# Side-chain substitutions in a nanobody against a DUF995 protein

A phenylalanine in a loop, flanked by an alanine and a threonine, was the landmark of this site on a DUF995 domain-containing protein from Alphaproteobacteria. All the structures and binding effects below were computed, and none has been tested at the bench.

Target sequence: MQVADAPLTAQEFEAYATGKTLSYAQGGVVWGAEQYLPGRRVIWAFTEDDCQYGHWFEDQGNICFLYEDQDQPQCWRFFRETTGLRAIFMGADGGTSLSEVGQSETPLNCPGPDVGV

Starting nanobody, numbered sequentially along the chain: DVQLVESGGGLVQPGGSLRLSCAASGFTSNDYAMGWFRQAPGKEREFIGAIIVALNFPFYAVSEKGRFTISRDNSKNTLYLQMNSLRPEDTAVYYCAALPLAISGSDLEDYWGQGTLVTVSS

This is the structural model for those sequences.
């Protein structure tokens, strides 16, 4: 079995994700949902009161996310699978693997889209 | 005392519809995604979709073709699965589950119902 399909490029990732809200999980534990907006902007949420606004960018083949309340980006490599995206965290060796478990074209129920960024 | 009790399974003809219910009690639903899985004979358990309760946000497996709709009645703490245009390959045991959210802490357990059998027979 071939181990390495190439990770998605920024263009491939953008084409897949923009306009969708994706939910990710690891080991039966749901991490939340991320809405992907035009302009590489994102909203990450667990609850309606805990919406995190940010953006993503490409860095050295990784897809990196920076949220307004964080000073360090989180960088991932994304792979396309039949069931959706798989993401591997690039910060720690052998890092966290998340799988897209579901999607919606409906926006998150977050307060005001006035993204001051 | 956590309980997830599924109901509404049974025998249905192809092209028919069923609505499954899952009555939930004994835990704080806002710490969970409430969802549906199924397992056909000889196959691995398959995710259908879920609602992140605190967001009131449903999401569905990528393979879902829009025949199934998940909803929840907040006042009754009851999760529903509306299944339309049923096919013989939808025959499976359907499970309700409460899946912990990562933000709610690592000490939460998942919870599972006993399952309800749906048979789609030609």
């Amino acid at each position: 079995m071939q181990v390495a399909d190439a990770p998605l490029t920024a263009q491939e990732f953008e084409a897949y994700a923009t306009g969708k809200t994706l939910s990710y999980a690891q080991g039966g534990v749901v991490w939340g949902a991320e809405q992907y907006l035009p302009g590489r902007r994102v909203i990450w949420a667990f609850t309606e009161d805990d919406c995190q606004y940010g953006h993503w960018f490409e860095d050295q083949g990784n897809i990196c996310f920076l949220y307004e309340d964080q000073d360090q980006p989180q960088c991932w490599r994304f792979f396309r699978e039949t069931t959706g995206l798989r993401a591997i965290f690039m910060g720690a060796d052998g890092g966290t693997s998340l799988s897209e478990v579901g999607q919606s074209e409906t926006p998150l129920n977050c307060p005001g889209p006035d993204v001051g960024v | 005392d956590v309980q997830l009790v599924e109901s509404g399974g049974g025998l249905v003809q192809p092209g028919g519809s069923l609505r499954l219910s899952c009555a939930a009690s004994g835990f704080t639903s806002n710490d969970y995604a409430m969802g549906w899985f199924r397992q056909a004979p000889g196959k691995e358990r398959e995710f259908i979709g879920a609602i992140i309760v605190a967001l009131n946000f449903p999401f569905y497996a990528v393979s879902e073709k829009g025949r199934f709709t998940i909803s929840r009645d907040n006042s009754k703490n009851t999760l529903y699965l509306q299944m339309n245009s049923l096919r013989p390959e939808d025959t499976a045991v359907y499970y309700c589950a409460a899946l912990p959210l990562a933000i709610s802490g690592s000490d939460l357990e998942d919870y599972w119902g006993q399952g309800t059998l749906v048979t789609v027979s030609s």

In the starting model, the binder's L55 in CDR2 and I103 in CDR3 both touched that phenylalanine, target F46. Backbone hydrogen bonds joined binder P100 and A102 to target V30, and binder Y60 to target Q103.

## Round 1: F59->L

With F59->L, the binder's predicted affinity rose. This CDR2 phenylalanine had rested on the target's strand residues S23, V101, G102 and Q103. Leucine kept all but V101, while binder F57 lost contact with target A33. A smaller aliphatic group may have fitted these strands more comfortably. The variant became the parent sequence.

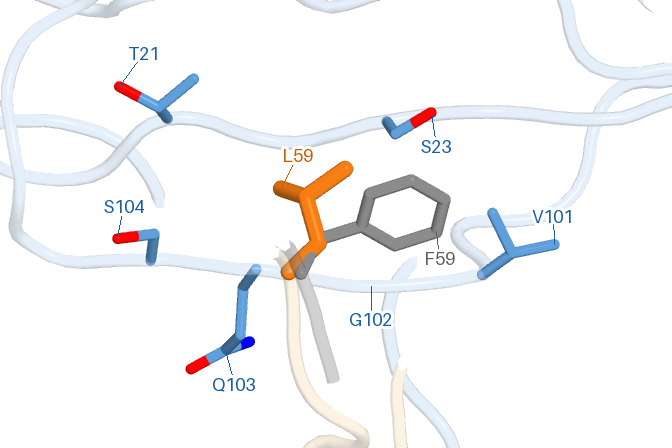
F59->L, with the old side chain in gray, the new one in orange, and target residues including S23, V101, G102 and Q103 in blue. These views use one predicted model apiece and draw its polar contacts as dashes; the discussion ignores those that don't recur across predictions.

## Round 2: A54->V

A54->V weakened the modelled affinity. Both alanine and valine at this CDR2 position touched target T47, so the extra bulk found no new partner. Branching close to the backbone may have been awkward here, and alanine stayed.

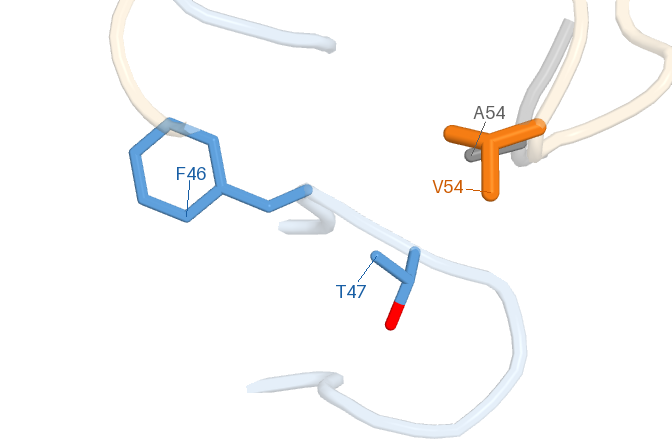
A54->V beside target F46 and T47.

## Round 3: L101->W

L101->W was expected to weaken the complex greatly. In CDR3, leucine had lain against target V30, whereas the tryptophan variant could not be placed reliably. The indole was perhaps too large for the space, and it was dropped.

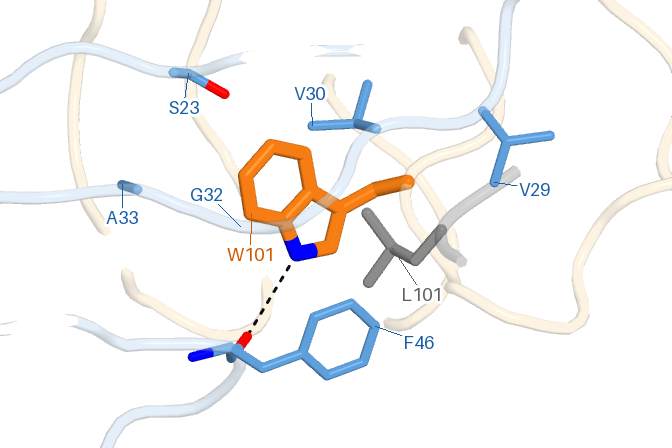
L101->W with target V29, V30 and F46.

## Round 4: I52->F

What I52->F did to predicted binding was weaken it sharply. In the parent sequence, this CDR2 isoleucine touched target G32, and phenylalanine reached S23, V30 and A33 as well. The wider contact did not explain the loss, though a rigid ring might have crowded the backbone around the glycine. Isoleucine was kept.

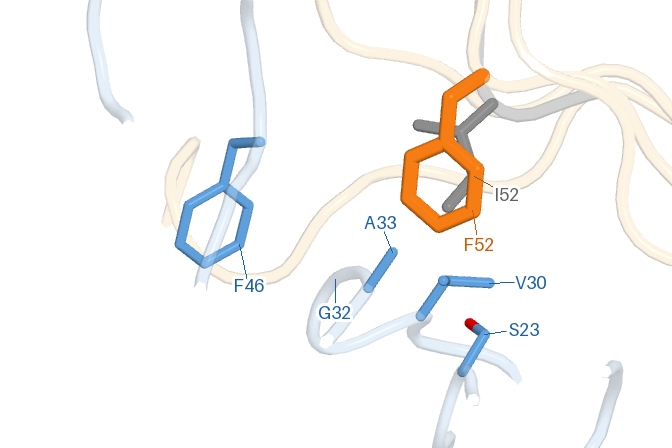
I52->F among target S23, V30, G32 and A33.

## Round 5: L55->F

L55->F seemed, in the prediction, to diminish affinity severely. Leucine had nestled against target A45, F46 and T47, but no dependable binding mode emerged with phenylalanine. Hydrophobicity alone was apparently not enough, and the parent sequence stood.

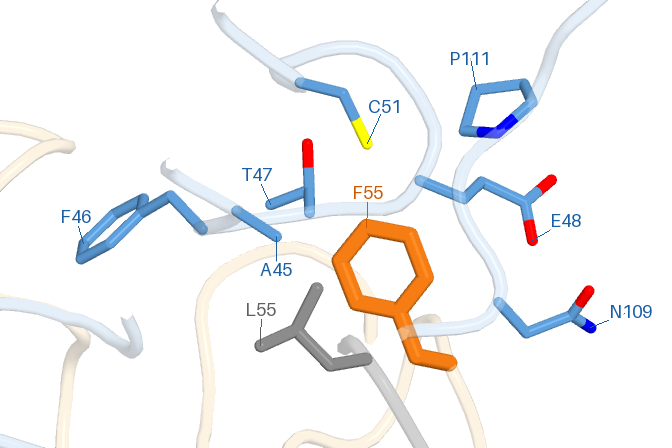
L55->F near target A45, F46, T47 and E48.

## Round 6: I52->P

For the I52->P variant, computed affinity declined steeply. Isoleucine had covered target G32, while the proline variant's placement was uncertain. Proline restricts the backbone and removes an amide hydrogen, either of which could have distorted CDR2. It was not carried forward.

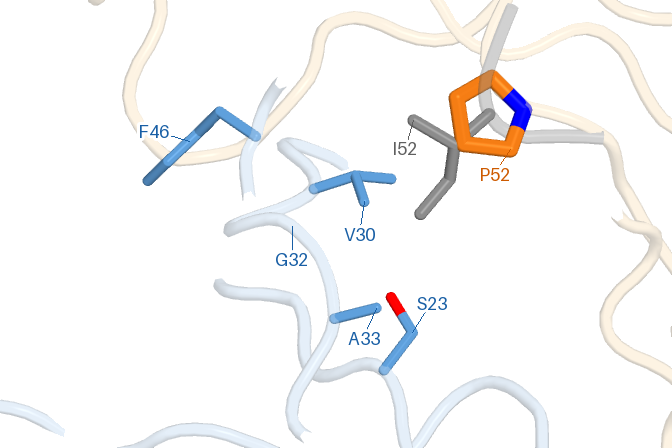
I52->P laid onto the parent pose, with target V30, G32 and A33.

## Round 7: A54->M

With A54->M, predicted affinity stayed about where it was. Methionine touched target T47, just as alanine had. Unlike valine, it is unbranched and flexible, which may have let it fit without adding anything useful. The parent sequence kept alanine.

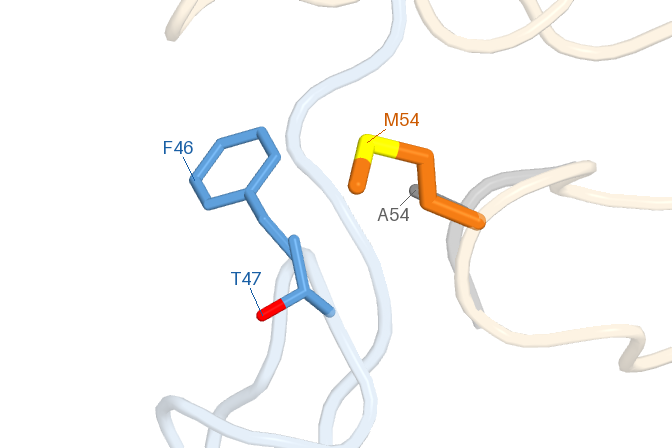
A54->M next to target F46 and T47.

## Round 8: A54->H

A54->H weakened the modelled affinity by a wide margin and was set aside. There was no trustworthy complex to compare with alanine's contact on target T47. Since methionine had been tolerated, the ring's rigidity or polarity was a likelier cause than size alone.

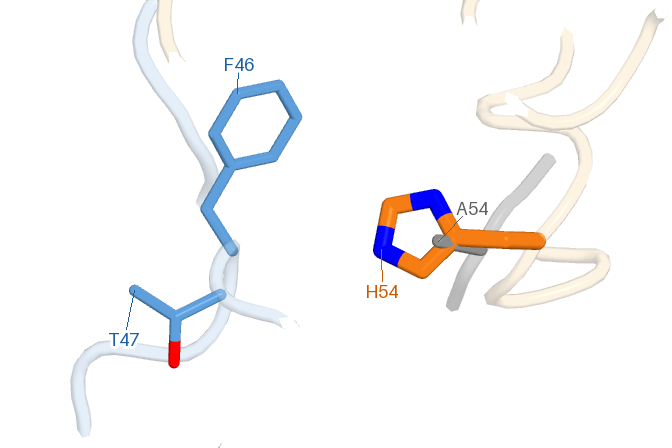
A54->H alongside target F46 and T47.

## Round 9: L101->E

L101->E was expected to leave the complex far weaker. Leucine had offered target V30 a nonpolar partner, and the glutamate variant found no convincing position. Stripping water from a carboxylate beside a valine would probably be costly. Leucine remained.

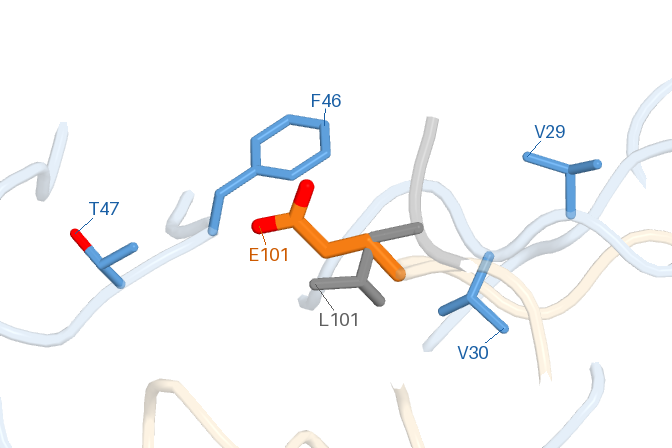
L101->E laid onto the parent pose, with target V29, V30, F46 and T47.

## Round 10: I52->M

What I52->M did to computed binding was reduce it heavily. The model could not settle on an arrangement to replace the one with isoleucine on target G32. Taken with phenylalanine and proline, this suggested a need for isoleucine's compact, beta-branched shape, which was retained.

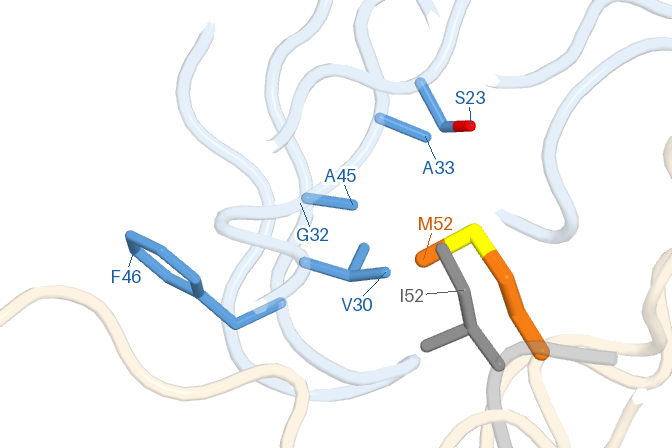
I52->M with target S23, V30, G32 and A33.

## Round 11: P100->L

P100->L appeared to diminish predicted affinity drastically. This CDR3 proline had made a backbone hydrogen bond with target V30, and the variant's interface was left undetermined. Leucine could in principle make the same bond, so proline's ring may have been holding the loop in shape for it. Proline stayed.

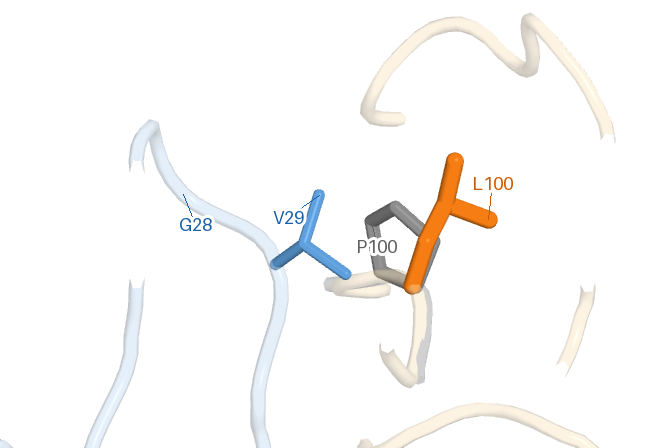
P100->L near target G28 and V29.

## Round 12: L55->Y

For the L55->Y variant, modelled affinity declined sharply. Leucine's fit along target A45, F46 and T47 gave way to an unreliable placement. As with phenylalanine, a flat aromatic ring seemed a poor match for this stretch, and the substitution was discarded.

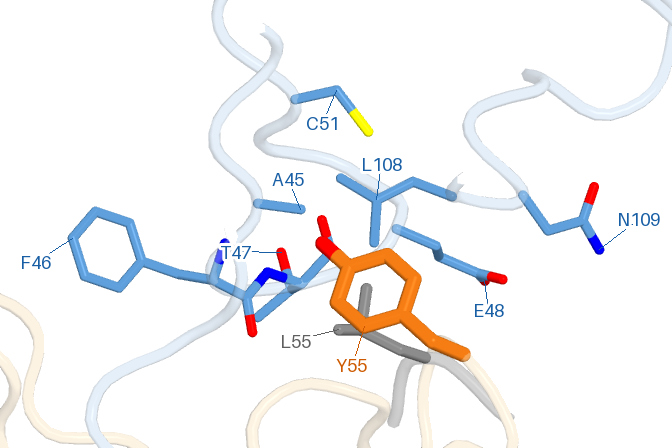
L55->Y beside target A45, F46, T47 and E48.

## Round 13: L55->D

With L55->D, predicted affinity fell a long way, and the parent sequence was unchanged. No clear binding geometry was obtained. Aspartate would have removed leucine's nonpolar cover from target A45, F46 and T47 and brought a negative charge near target E48, both plausible penalties.

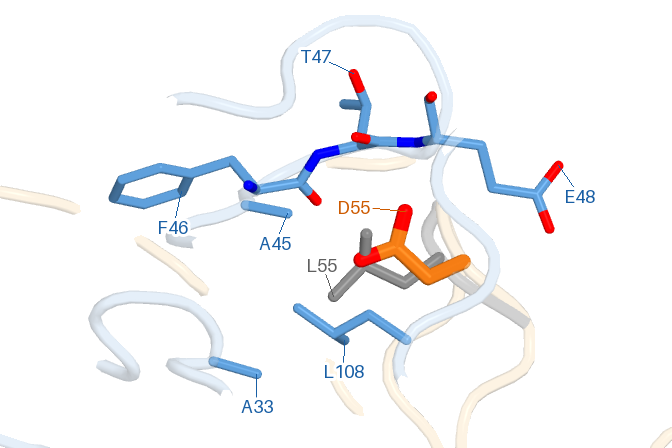
L55->D laid onto the parent pose, with target A45, F46, T47 and E48.

## Round 14: F57->L

F57->L improved the computed affinity. The CDR2 phenylalanine had spread across target T21, S104, T106, P107 and L108, whereas leucine touched only T21 and T106. Meanwhile, the backbone of binder P58 gained a hydrogen bond to target S104, and binder I52 lost contact with target G32.

Removing the ring may have let the binder's backbone settle against the target strand, trading some packing for a hydrogen bond. This variant, which also carried F59->L, became the parent sequence.

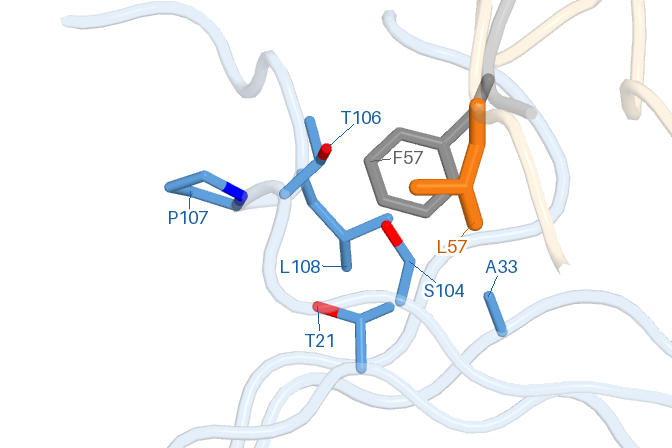
F57->L among target T21, S104, T106, P107 and L108.

## Round 15: I103->N

I103->N was expected to strengthen the complex. Asparagine at this CDR3 position still leaned on target F46, as isoleucine had, and the gains lay elsewhere. Binder A102 now reached target F46, binder L99 met target V30, and binder I52 returned to target G32.

Asparagine accepts backbone conformations that isoleucine disfavors, so it may have helped the loop seat its neighbours. The substitution joined the parent sequence.

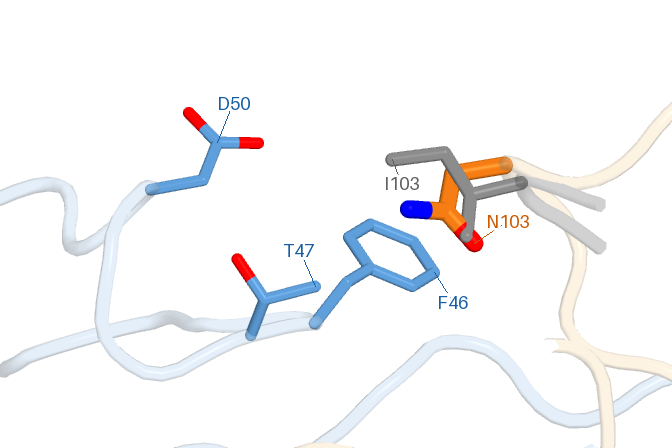
I103->N with target F46, T47 and D50.

## Round 16: I52->P

What I52->P did to predicted binding in the updated parent sequence was again to weaken it greatly. Isoleucine had been resting on target G32, and proline once more yielded no credible arrangement. The changes at binder positions 57 and 103 had apparently made this spot no more forgiving, so isoleucine stayed.

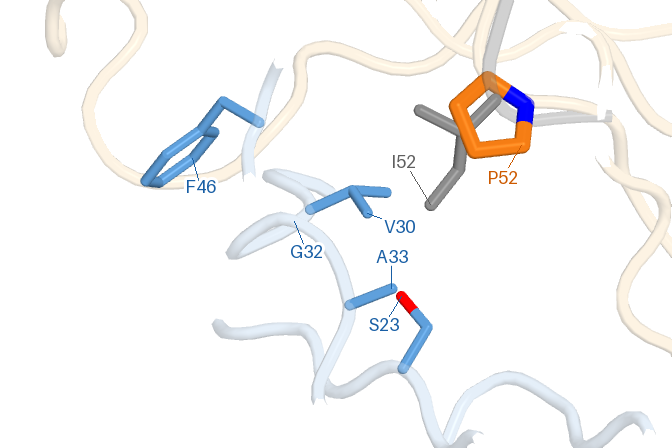
I52->P laid onto the parent pose, with target S23, V30, G32 and A33.

## Round 17: L101->G

L101->G seemed to diminish the modelled affinity. By now leucine lay against both V30 and F46 of the target, while glycine only grazed these and V29. New contacts formed between binder D31 and target F46, binder P58 and target T106, and binder L108 and target V29. However, the binder's I52, V62 and L99 let go of the target's G32, Q103 and V30, respectively.

The rearrangement apparently could not replace a hydrophobic side chain spanning V30 and F46, and glycine was not kept.

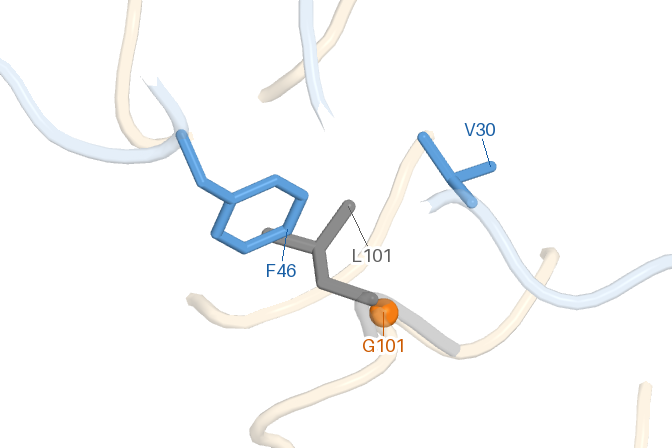
L101->G beside target V30 and F46.

## The resulting design

The best design was F59->L + F57->L + I103->N. It was predicted to bind far better than the starting nanobody, and its interface was modelled with confidence.

Final sequence: DVQLVESGGGLVQPGGSLRLSCAASGFTSNDYAMGWFRQAPGKEREFIGAIIVALNLPLYAVSEKGRFTISRDNSKNTLYLQMNSLRPEDTAVYYCAALPLANSGSDLEDYWGQGTLVTVSS

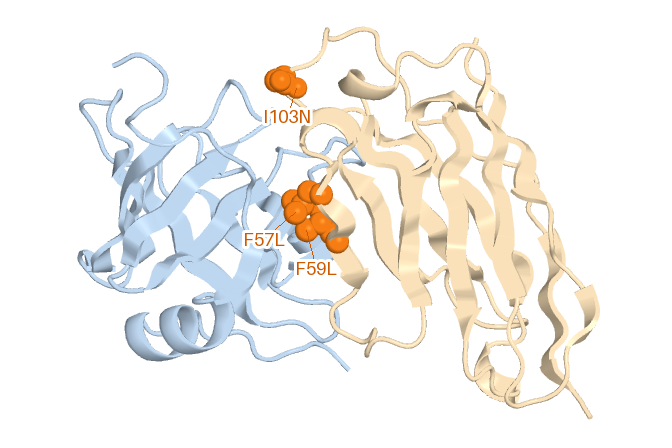
The whole final complex, with the target in pale blue, the binder in pale orange, and the side chains changed from the start as orange spheres.

## What this target wants from a binder

Along the target's strands, the predictions favored leucine over phenylalanine at binder positions 57 and 59. These sat beside backbone hydrogen bonds from binder P58 to target S104 and from binder Y60 to target Q103.

On the target's loops, they favored medium-sized aliphatic side chains: binder I52 over target G32, L55 along target A45 to E48, and L101 against target V30 and F46. Binder P100 and A102 anchored CDR3 to the backbone of target V30, with proline preferred to leucine at 100. Asparagine did better than isoleucine at binder position 103, and alanine sufficed at 54, where methionine was also tolerated.

The models argued against aromatic rings at binder positions 52, 54, 55 and 101, and against acidic residues at 55 and 101. They also disfavored proline or methionine at 52, valine at 54 and glycine at 101. Overall, they favored compact side chains that fitted around the backbone hydrogen bonds, even where a larger one touched more of the target.